# Reading an antibody interface, mutation by mutation

The target is a tetratricopeptide repeat protein from Cryptobacteroides, or possibly one domain of it.

Target sequence: MTEKSSNNEPGSAAQWYDLGCIYRKRGEFGHAVNAFRTAAEVAGEQLALLEDGPEKKALSAIREKAEASVGLVLRITGFVNKDLMNP

Starting antibody Fv: VH: QVQLQESGPGLVKPSETLSLTCTVSGGSVSSTFSDWGWIRQPPGKGLEWIGSILFYRITLYNPSLKSRVTISVDTSKNQFSLKMNSMTAADTAVYYCARIRLPRSPSPPLLGGDYFDYWGQGTLVTVSS VL: QSALTQPPSVSGAPGQRVAISCTGSSANIGAGSYVHWYQQLPRTAPKLLIYGNNKRPSGVPDRFSGSQSGTSASLVITGLQPEDEADYFCQSYDGSLNALVFGTGTKVTVL

Here is the predicted structure of the unmutated complex.
Amino acid sequence: MTEKSSNNEPGSAAQWYDLGCIYRKRGEFGHAVNAFRTAAEVAGEQLALLEDGPEKKALSAIREKAEASVGLVLRITGFVNKDLMNP
Amino acid sequence: QVQLQESGPGLVKPSETLSLTCTVSGGSVSSTFSDWGWIRQPPGKGLEWIGSILFYRITLYNPSLKSRVTISVDTSKNQFSLKMNSMTAADTAVYYCARIRLPRSPSPPLLGGDYFDYWGQGTLVTVSS
Amino acid sequence: QSALTQPPSVSGAPGQRVAISCTGSSANIGAGSYVHWYQQLPRTAPKLLIYGNNKRPSGVPDRFSGSQSGTSASLVITGLQPEDEADYFCQSYDGSLNALVFGTGTKVTVL
């Protein structure tokens, strides 16, 4: 965590994603899901402001990974209500 | 800037299926913000969460209702929808659609931060013979 | 019975302070779930008033404040105005119900 405006609080989409990965590795799956959801939201806000190029492509990849990570964590853990992932 | 508008029938017969649609304007259902919810309020009573759809495709339902609820998104129409089967008089309520956000704060427990920052105006659904 | 309990009503004169409690449990507020507050004017949709326990969205006057301690939360309105007459609902997540939950609601009357 290298956010300089708040102690240990992520600011960028990448920082939120990395925090999600840390929580997932620790088995703190609820916290992981919320960090990944926040990463996707931050990325989405910033993507609307960017021109096509490497920065936009990298940010899109973070959003996609964050969204996929939410789905995966919810499916693997069975989330406390197993039926929440089924139509 | 983002605006939400519910549409659908105001009257449903017992045992039939309610179908409501929320049209999103001033923003996209799937781009910047992609988490949406349905809430209802019986006349003169409190609010009940029905369910949510995250990233326009991951559904989470109130366990008390989940057997009869389906939420979906139509990105081509910029809409999300609610279907609720087997309606009874107890389901008479104003139905709201809303946008879901998380606070930019230390991570809470799962779903422990979700709030509704924009709401539709609501539509009354009466279940009557 | 209700996961989040609020007083049915509170009242105050213009300019006074009112506080609305939201009493929860270890399954919701006590488990670290945030509390959010909504104002519902008569015959209108709820409007977000406070999120993340104590944060005000843009456009909400600073006379509205929220706090959380233990298993409970509070909404305080200072300098009460006639237009503050409305229903107020808290909202959180309850882990035992696996659901987002709303408080029982409080009607604020301006005398």

The site is mostly helical, with charged target residues R37, E41, E45 and E67 and nonpolar ones such as V33, V70 and L74. The starting antibody meets it through the heavy-chain CDR loops. Numbering runs sequentially along each chain, rather than following an antibody scheme.

All structures here are modelled, and their effects on binding are predicted, not measured. Each design is compared with the working design, the best one so far.

## What does heavy-chain P108D do?

Result: P108D is expected to hurt badly. The CDR-H3 proline only grazes target G30 and H31, yet with aspartate the model finds no reliable binding position. Proline may be valuable for restraining the loop's backbone, or a charge may be unwelcome here.

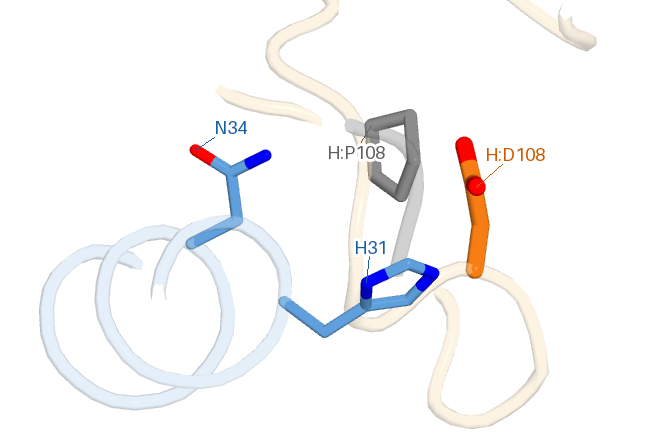
Heavy-chain P108D overlaid on the earlier pose near target H31 and N34, with the old side chain gray, the new one orange and target residues blue. These views use one predicted model apiece and draw its polar contacts as dashes; only those that persist from model to model count as bonds in the text.

## How does heavy-chain R104S fare?

Result: Computed binding drops sharply with R104S. This CDR-H3 arginine forms salt bridges with target E41 and E45 and rests against V42. Serine has neither its reach nor its charge, which probably explains why no convincing complex emerges.

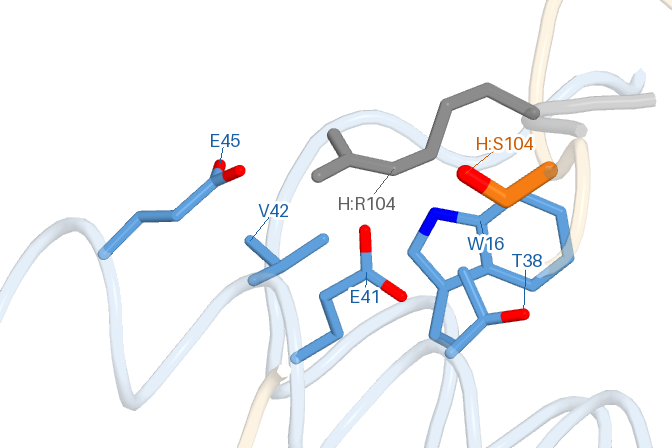
Heavy-chain R104S overlaid on the earlier pose, with target E41, V42 and E45.

## What happens with heavy-chain F33I?

Result: F33I is a much poorer predicted binder. In CDR-H1, the phenylalanine lies against target E41 and E45, while the isoleucine design has no dependable placement. Both side chains are hydrophobic, so the broad, flat ring may be what counts.

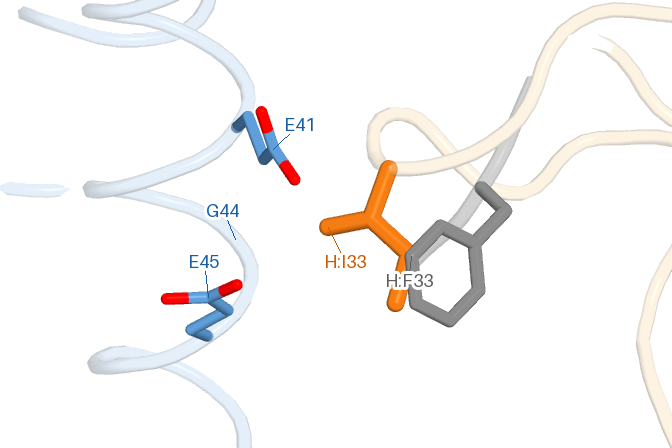
Heavy-chain F33I beside target E41, G44 and E45.

## What is the effect of heavy-chain I58Q?

Result: By the model, I58Q is less likely to bind. The CDR-H2 isoleucine brushes target E67, V70, G71 and L74. With glutamine, the antibody adopts a different pose, and this position skims F79, V80 and N81 instead. A polar amide may suit the original, largely nonpolar patch less well.

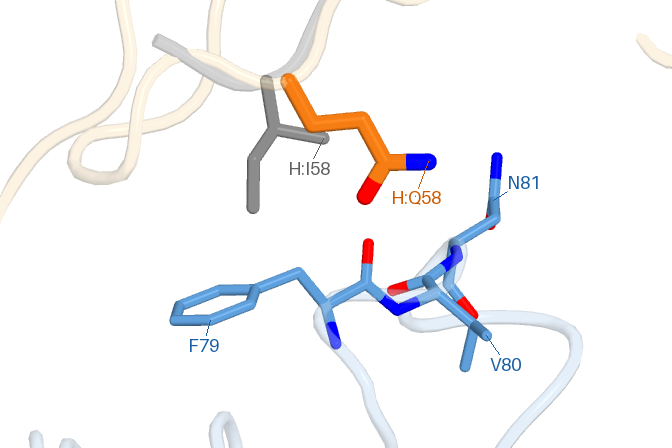
Heavy-chain I58Q near target F79, V80 and N81, with the old binder overlaid on the new pose.

## How does heavy-chain R104V compare?

Result: R104V is expected to hurt a great deal, and its docking is uncertain. Valine is nonpolar like target V42 but cannot pair with E41 or E45. Taken with serine, this suggests that the position needs length, positive charge or both.

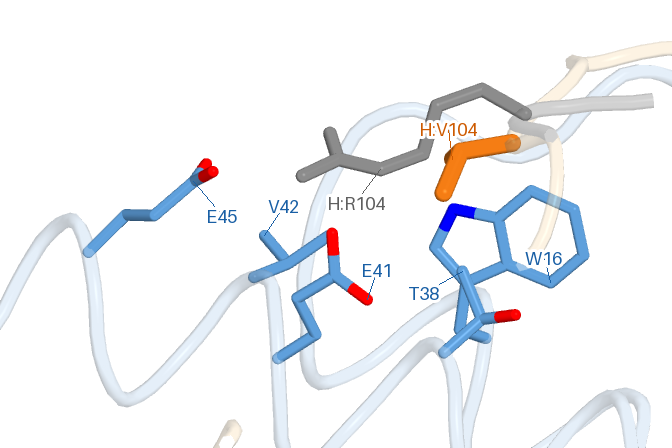
Heavy-chain R104V overlaid on the earlier pose, with target E41, V42 and E45.

## What follows from heavy-chain R101N?

Result: Computed binding goes far down with R101N. This CDR-H3 arginine leans on target E41 and makes salt bridges to both E41 and E45. Asparagine, though polar, is short and neutral, and the model cannot settle on a pose. Losing the charge pairing is a likely cause.

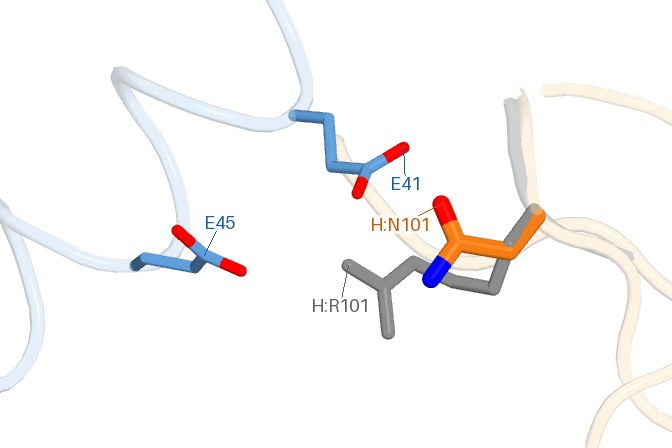
Heavy-chain R101N overlaid on the earlier pose, with target E41 and E45.

## What does heavy-chain D35P change?

Result: D35P makes a poorer predicted binder. The CDR-H1 aspartate forms a salt bridge with target R37, which proline merely brushes. The pose also shifts: heavy-chain S31 loses its backbone hydrogen bond to target R63, and heavy-chain T32 leaves G44 and E45. Both the missing charge and proline's backbone constraint could contribute.

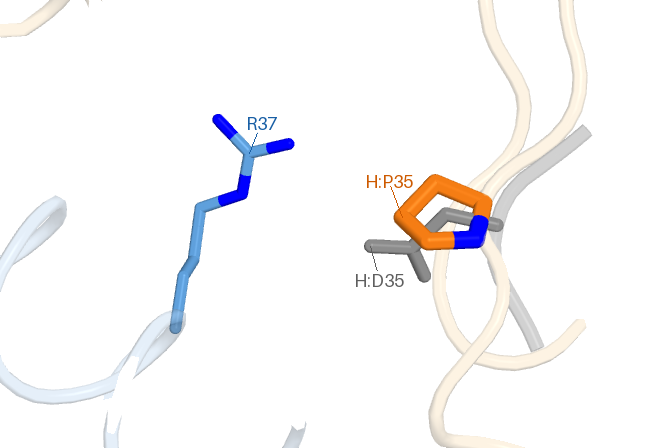
Heavy-chain D35P beside target R37.

## How does heavy-chain L111D turn out?

Result: The model rates L111D far less likely to bind. The CDR-H3 leucine nestles against target F79, and no trustworthy pose remains with aspartate. A carboxylate is costly to remove from water and is probably a poor partner for that aromatic surface.

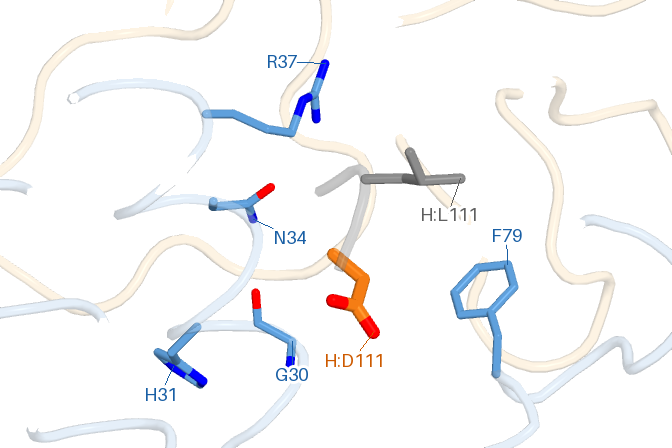
Heavy-chain L111D overlaid on the earlier pose, with target N34, R37 and F79.

## What about heavy-chain G112L?

Result: G112L is expected to hurt. The CDR-H3 glycine makes only glancing contact with target N34, and the leucine design cannot be placed with confidence. The loop may lack room for a side chain, or need a backbone shape that glycine adopts easily.

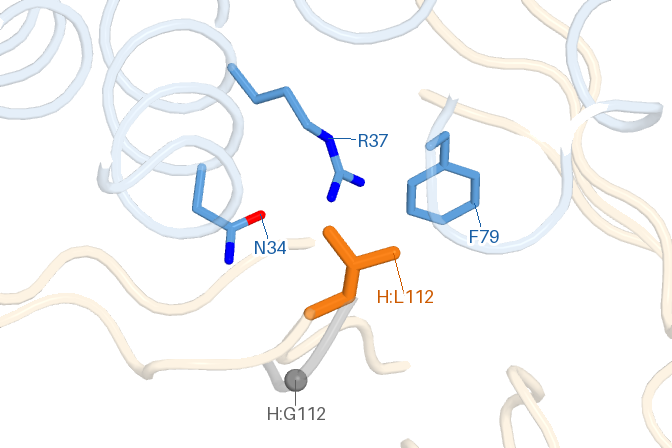
Heavy-chain G112L overlaid on the earlier pose, with target N34, R37 and F79.

## How does heavy-chain R101K perform?

Result: Computed binding is about the same with R101K. Lysine keeps the salt bridge to target E41, but not arginine's packing there or its bridge to E45. Heavy-chain K66 also loses contact with target N81, as does heavy-chain L102 with N34. A long, positive side chain that reaches E41 appears to suffice. The working design keeps arginine.

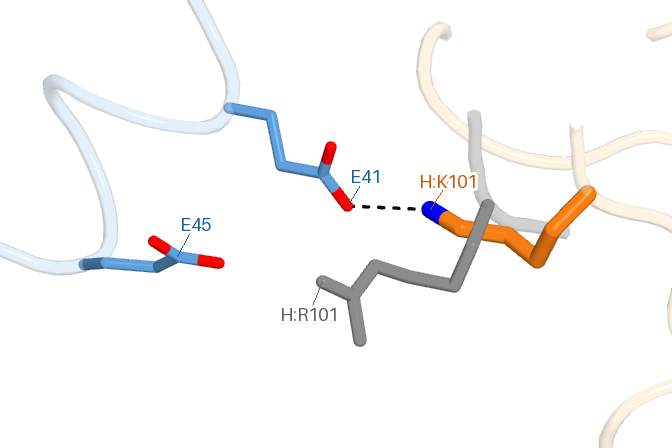
Heavy-chain R101K beside target E41 and E45.

## What comes of heavy-chain L54I?

Result: Predicted binding falls steeply with L54I. The CDR-H2 leucine sits against target R37, while isoleucine yields no credible pose. The residues are isomers, so shape is the likely issue: isoleucine branches closer to the backbone and may fit this spot badly.

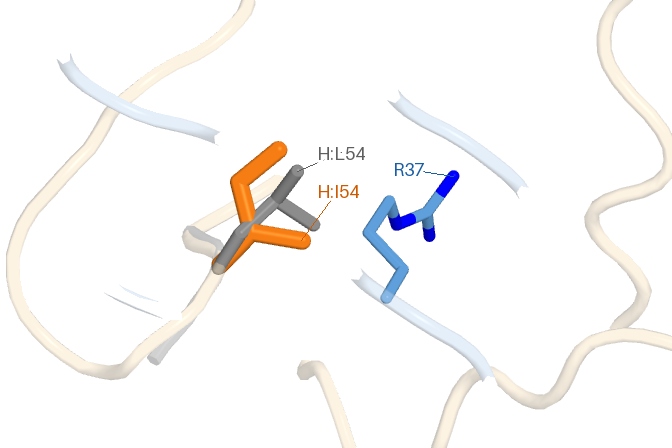
Heavy-chain L54I overlaid on the earlier pose, with target R37.

## Where does heavy-chain P103V lead?

Result: P103V is a better predicted binder and becomes the working design. Neither residue at this CDR-H3 position touches the target consistently, but heavy-chain P106 now rests on target Y23. The effect is presumably indirect, with the loss of proline's constraint letting the loop settle differently.

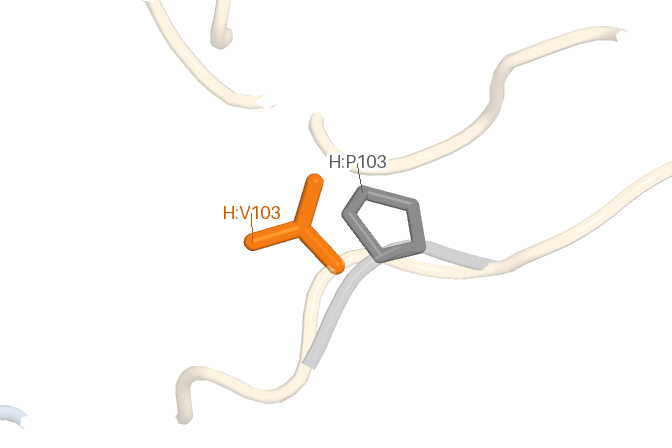
Heavy-chain P103V, with no target residue close enough to be drawn.

## What does heavy-chain L111F do?

Result: Computed binding goes up with L111F, which joins P103V in the working design. In the P103V background, leucine only skims target R37, while phenylalanine lightly touches N34, R37 and L74. Heavy-chain P106 also gains a backbone hydrogen bond to target Y23. The ring may help position the loop, though such light contacts do not fully explain the gain.

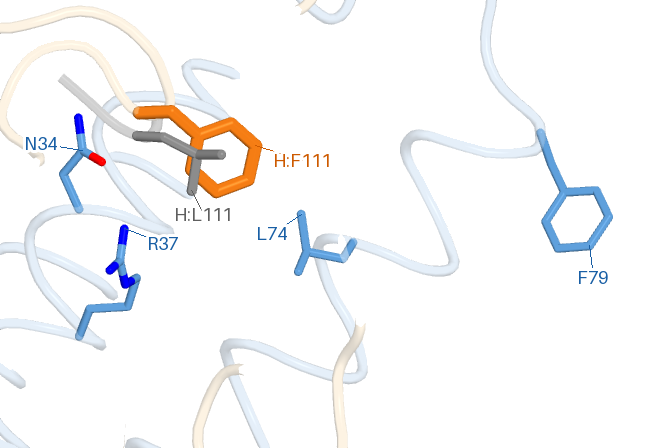
Heavy-chain L111F among target N34, R37, L74 and F79.

## How does heavy-chain R101Y fare?

Result: R101Y is much less likely to bind, by the model, and has no well-defined pose. Tyrosine is large but cannot replace arginine's salt bridges to target E41 and E45. Since lysine is tolerated and asparagine is not, positive charge looks like the key requirement.

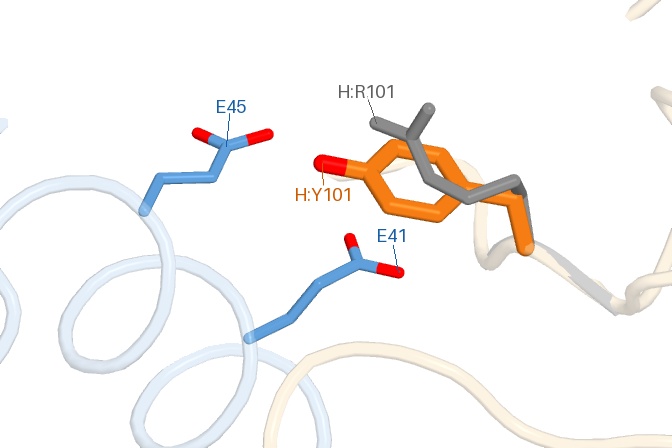
Heavy-chain R101Y overlaid on the earlier pose, with target E41 and E45.

## What happens with heavy-chain F111M?

Result: F111M leaves computed binding essentially unchanged. Of phenylalanine's light contacts, methionine retains only target R37. Elsewhere, heavy-chain L60 meets target L74, S105 gains a backbone hydrogen bond to target N34, and P106 reaches target E9. Meanwhile, heavy-chain S31 and P108 lose backbone hydrogen bonds to target R63 and H31, respectively, and T32 leaves target E45.

These changes may cancel out, and an aromatic ring seems optional. Phenylalanine stays in the working design.

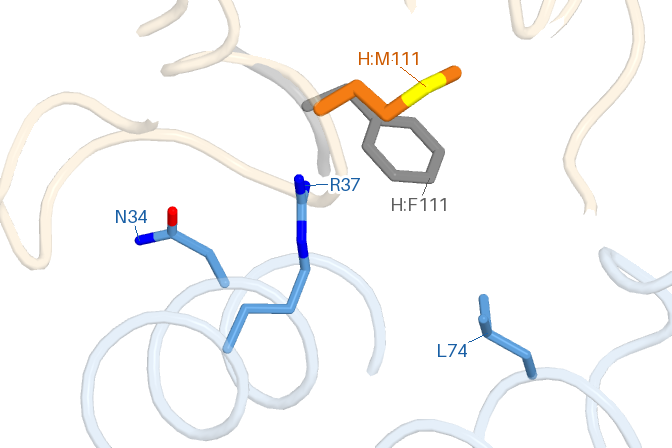
Heavy-chain F111M near target N34, R37 and L74.

## What is the effect of heavy-chain D114N?

Result: D114N is expected to hurt severely. The CDR-H3 aspartate forms a salt bridge with target R37, and with asparagine no reliable complex is found. The side chains are nearly the same shape, which points to the negative charge as the important feature.

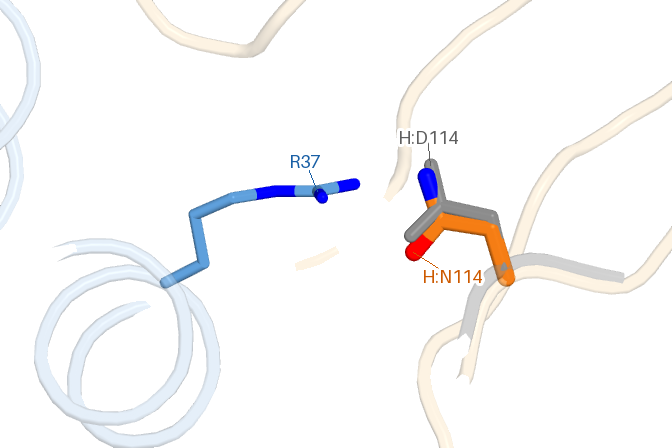
Heavy-chain D114N overlaid on the earlier pose, with target R37.

## How does heavy-chain S31N compare?

Result: S31N is about as good a predicted binder as the working design. The CDR-H1 backbone hydrogen bond to target R63 persists, and heavy-chain P106 picks up contact with target E9. A bond made through the backbone plausibly tolerates this side-chain swap. The mutation is not carried forward.

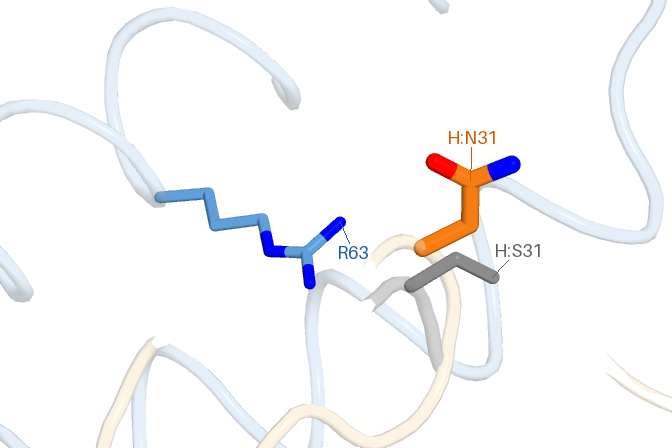
Heavy-chain S31N beside target R63.

## The final design

The best design carries heavy-chain P103V and L111F, with the light chain unchanged. It is a far better predicted binder than the start, and its modelled interface is moderately confident.

Final sequence: VH: QVQLQESGPGLVKPSETLSLTCTVSGGSVSSTFSDWGWIRQPPGKGLEWIGSILFYRITLYNPSLKSRVTISVDTSKNQFSLKMNSMTAADTAVYYCARIRLVRSPSPPLFGGDYFDYWGQGTLVTVSS VL: QSALTQPPSVSGAPGQRVAISCTGSSANIGAGSYVHWYQQLPRTAPKLLIYGNNKRPSGVPDRFSGSQSGTSASLVITGLQPEDEADYFCQSYDGSLNALVFGTGTKVTVL

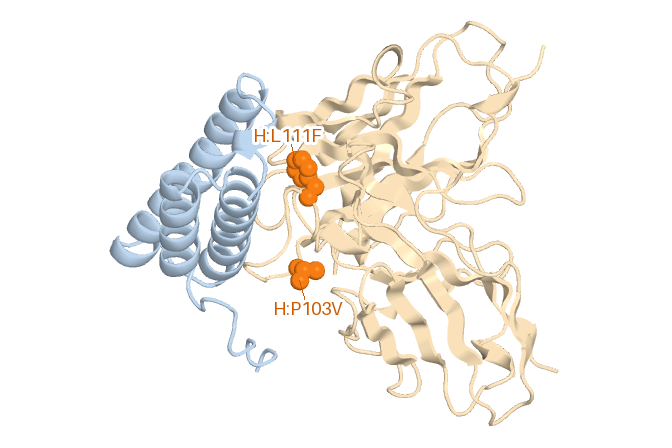
The whole final complex, with the target pale blue, the binder pale orange and side chains that differ from the start as orange spheres.

## What this target wants from a binder

The predictions favor matching charges. Target E41 and E45 call for arginine at heavy-chain 104 and arginine or lysine at 101, while target R37 pairs with heavy-chain D35 and D114. Every neutral replacement tried at these positions lowers computed binding.

Shape appears to matter around those pairs. The model prefers heavy-chain F33 against target E41 and E45, and heavy-chain L54 against R37, with isoleucine best avoided at both. Heavy-chain F55 and L110 add packing against target V70 and L74, respectively, though neither is tested by mutation.

Heavy-chain residues 106 to 109 make backbone hydrogen bonds with target Y23, H31 and N34, so loop conformation probably matters too. The predictions favor valine at heavy-chain 103, proline at 108, glycine at 112 and a sizeable nonpolar residue, phenylalanine or methionine, at 111. They argue against aspartate at 108 or 111, leucine at 112 and glutamine in place of heavy-chain I58.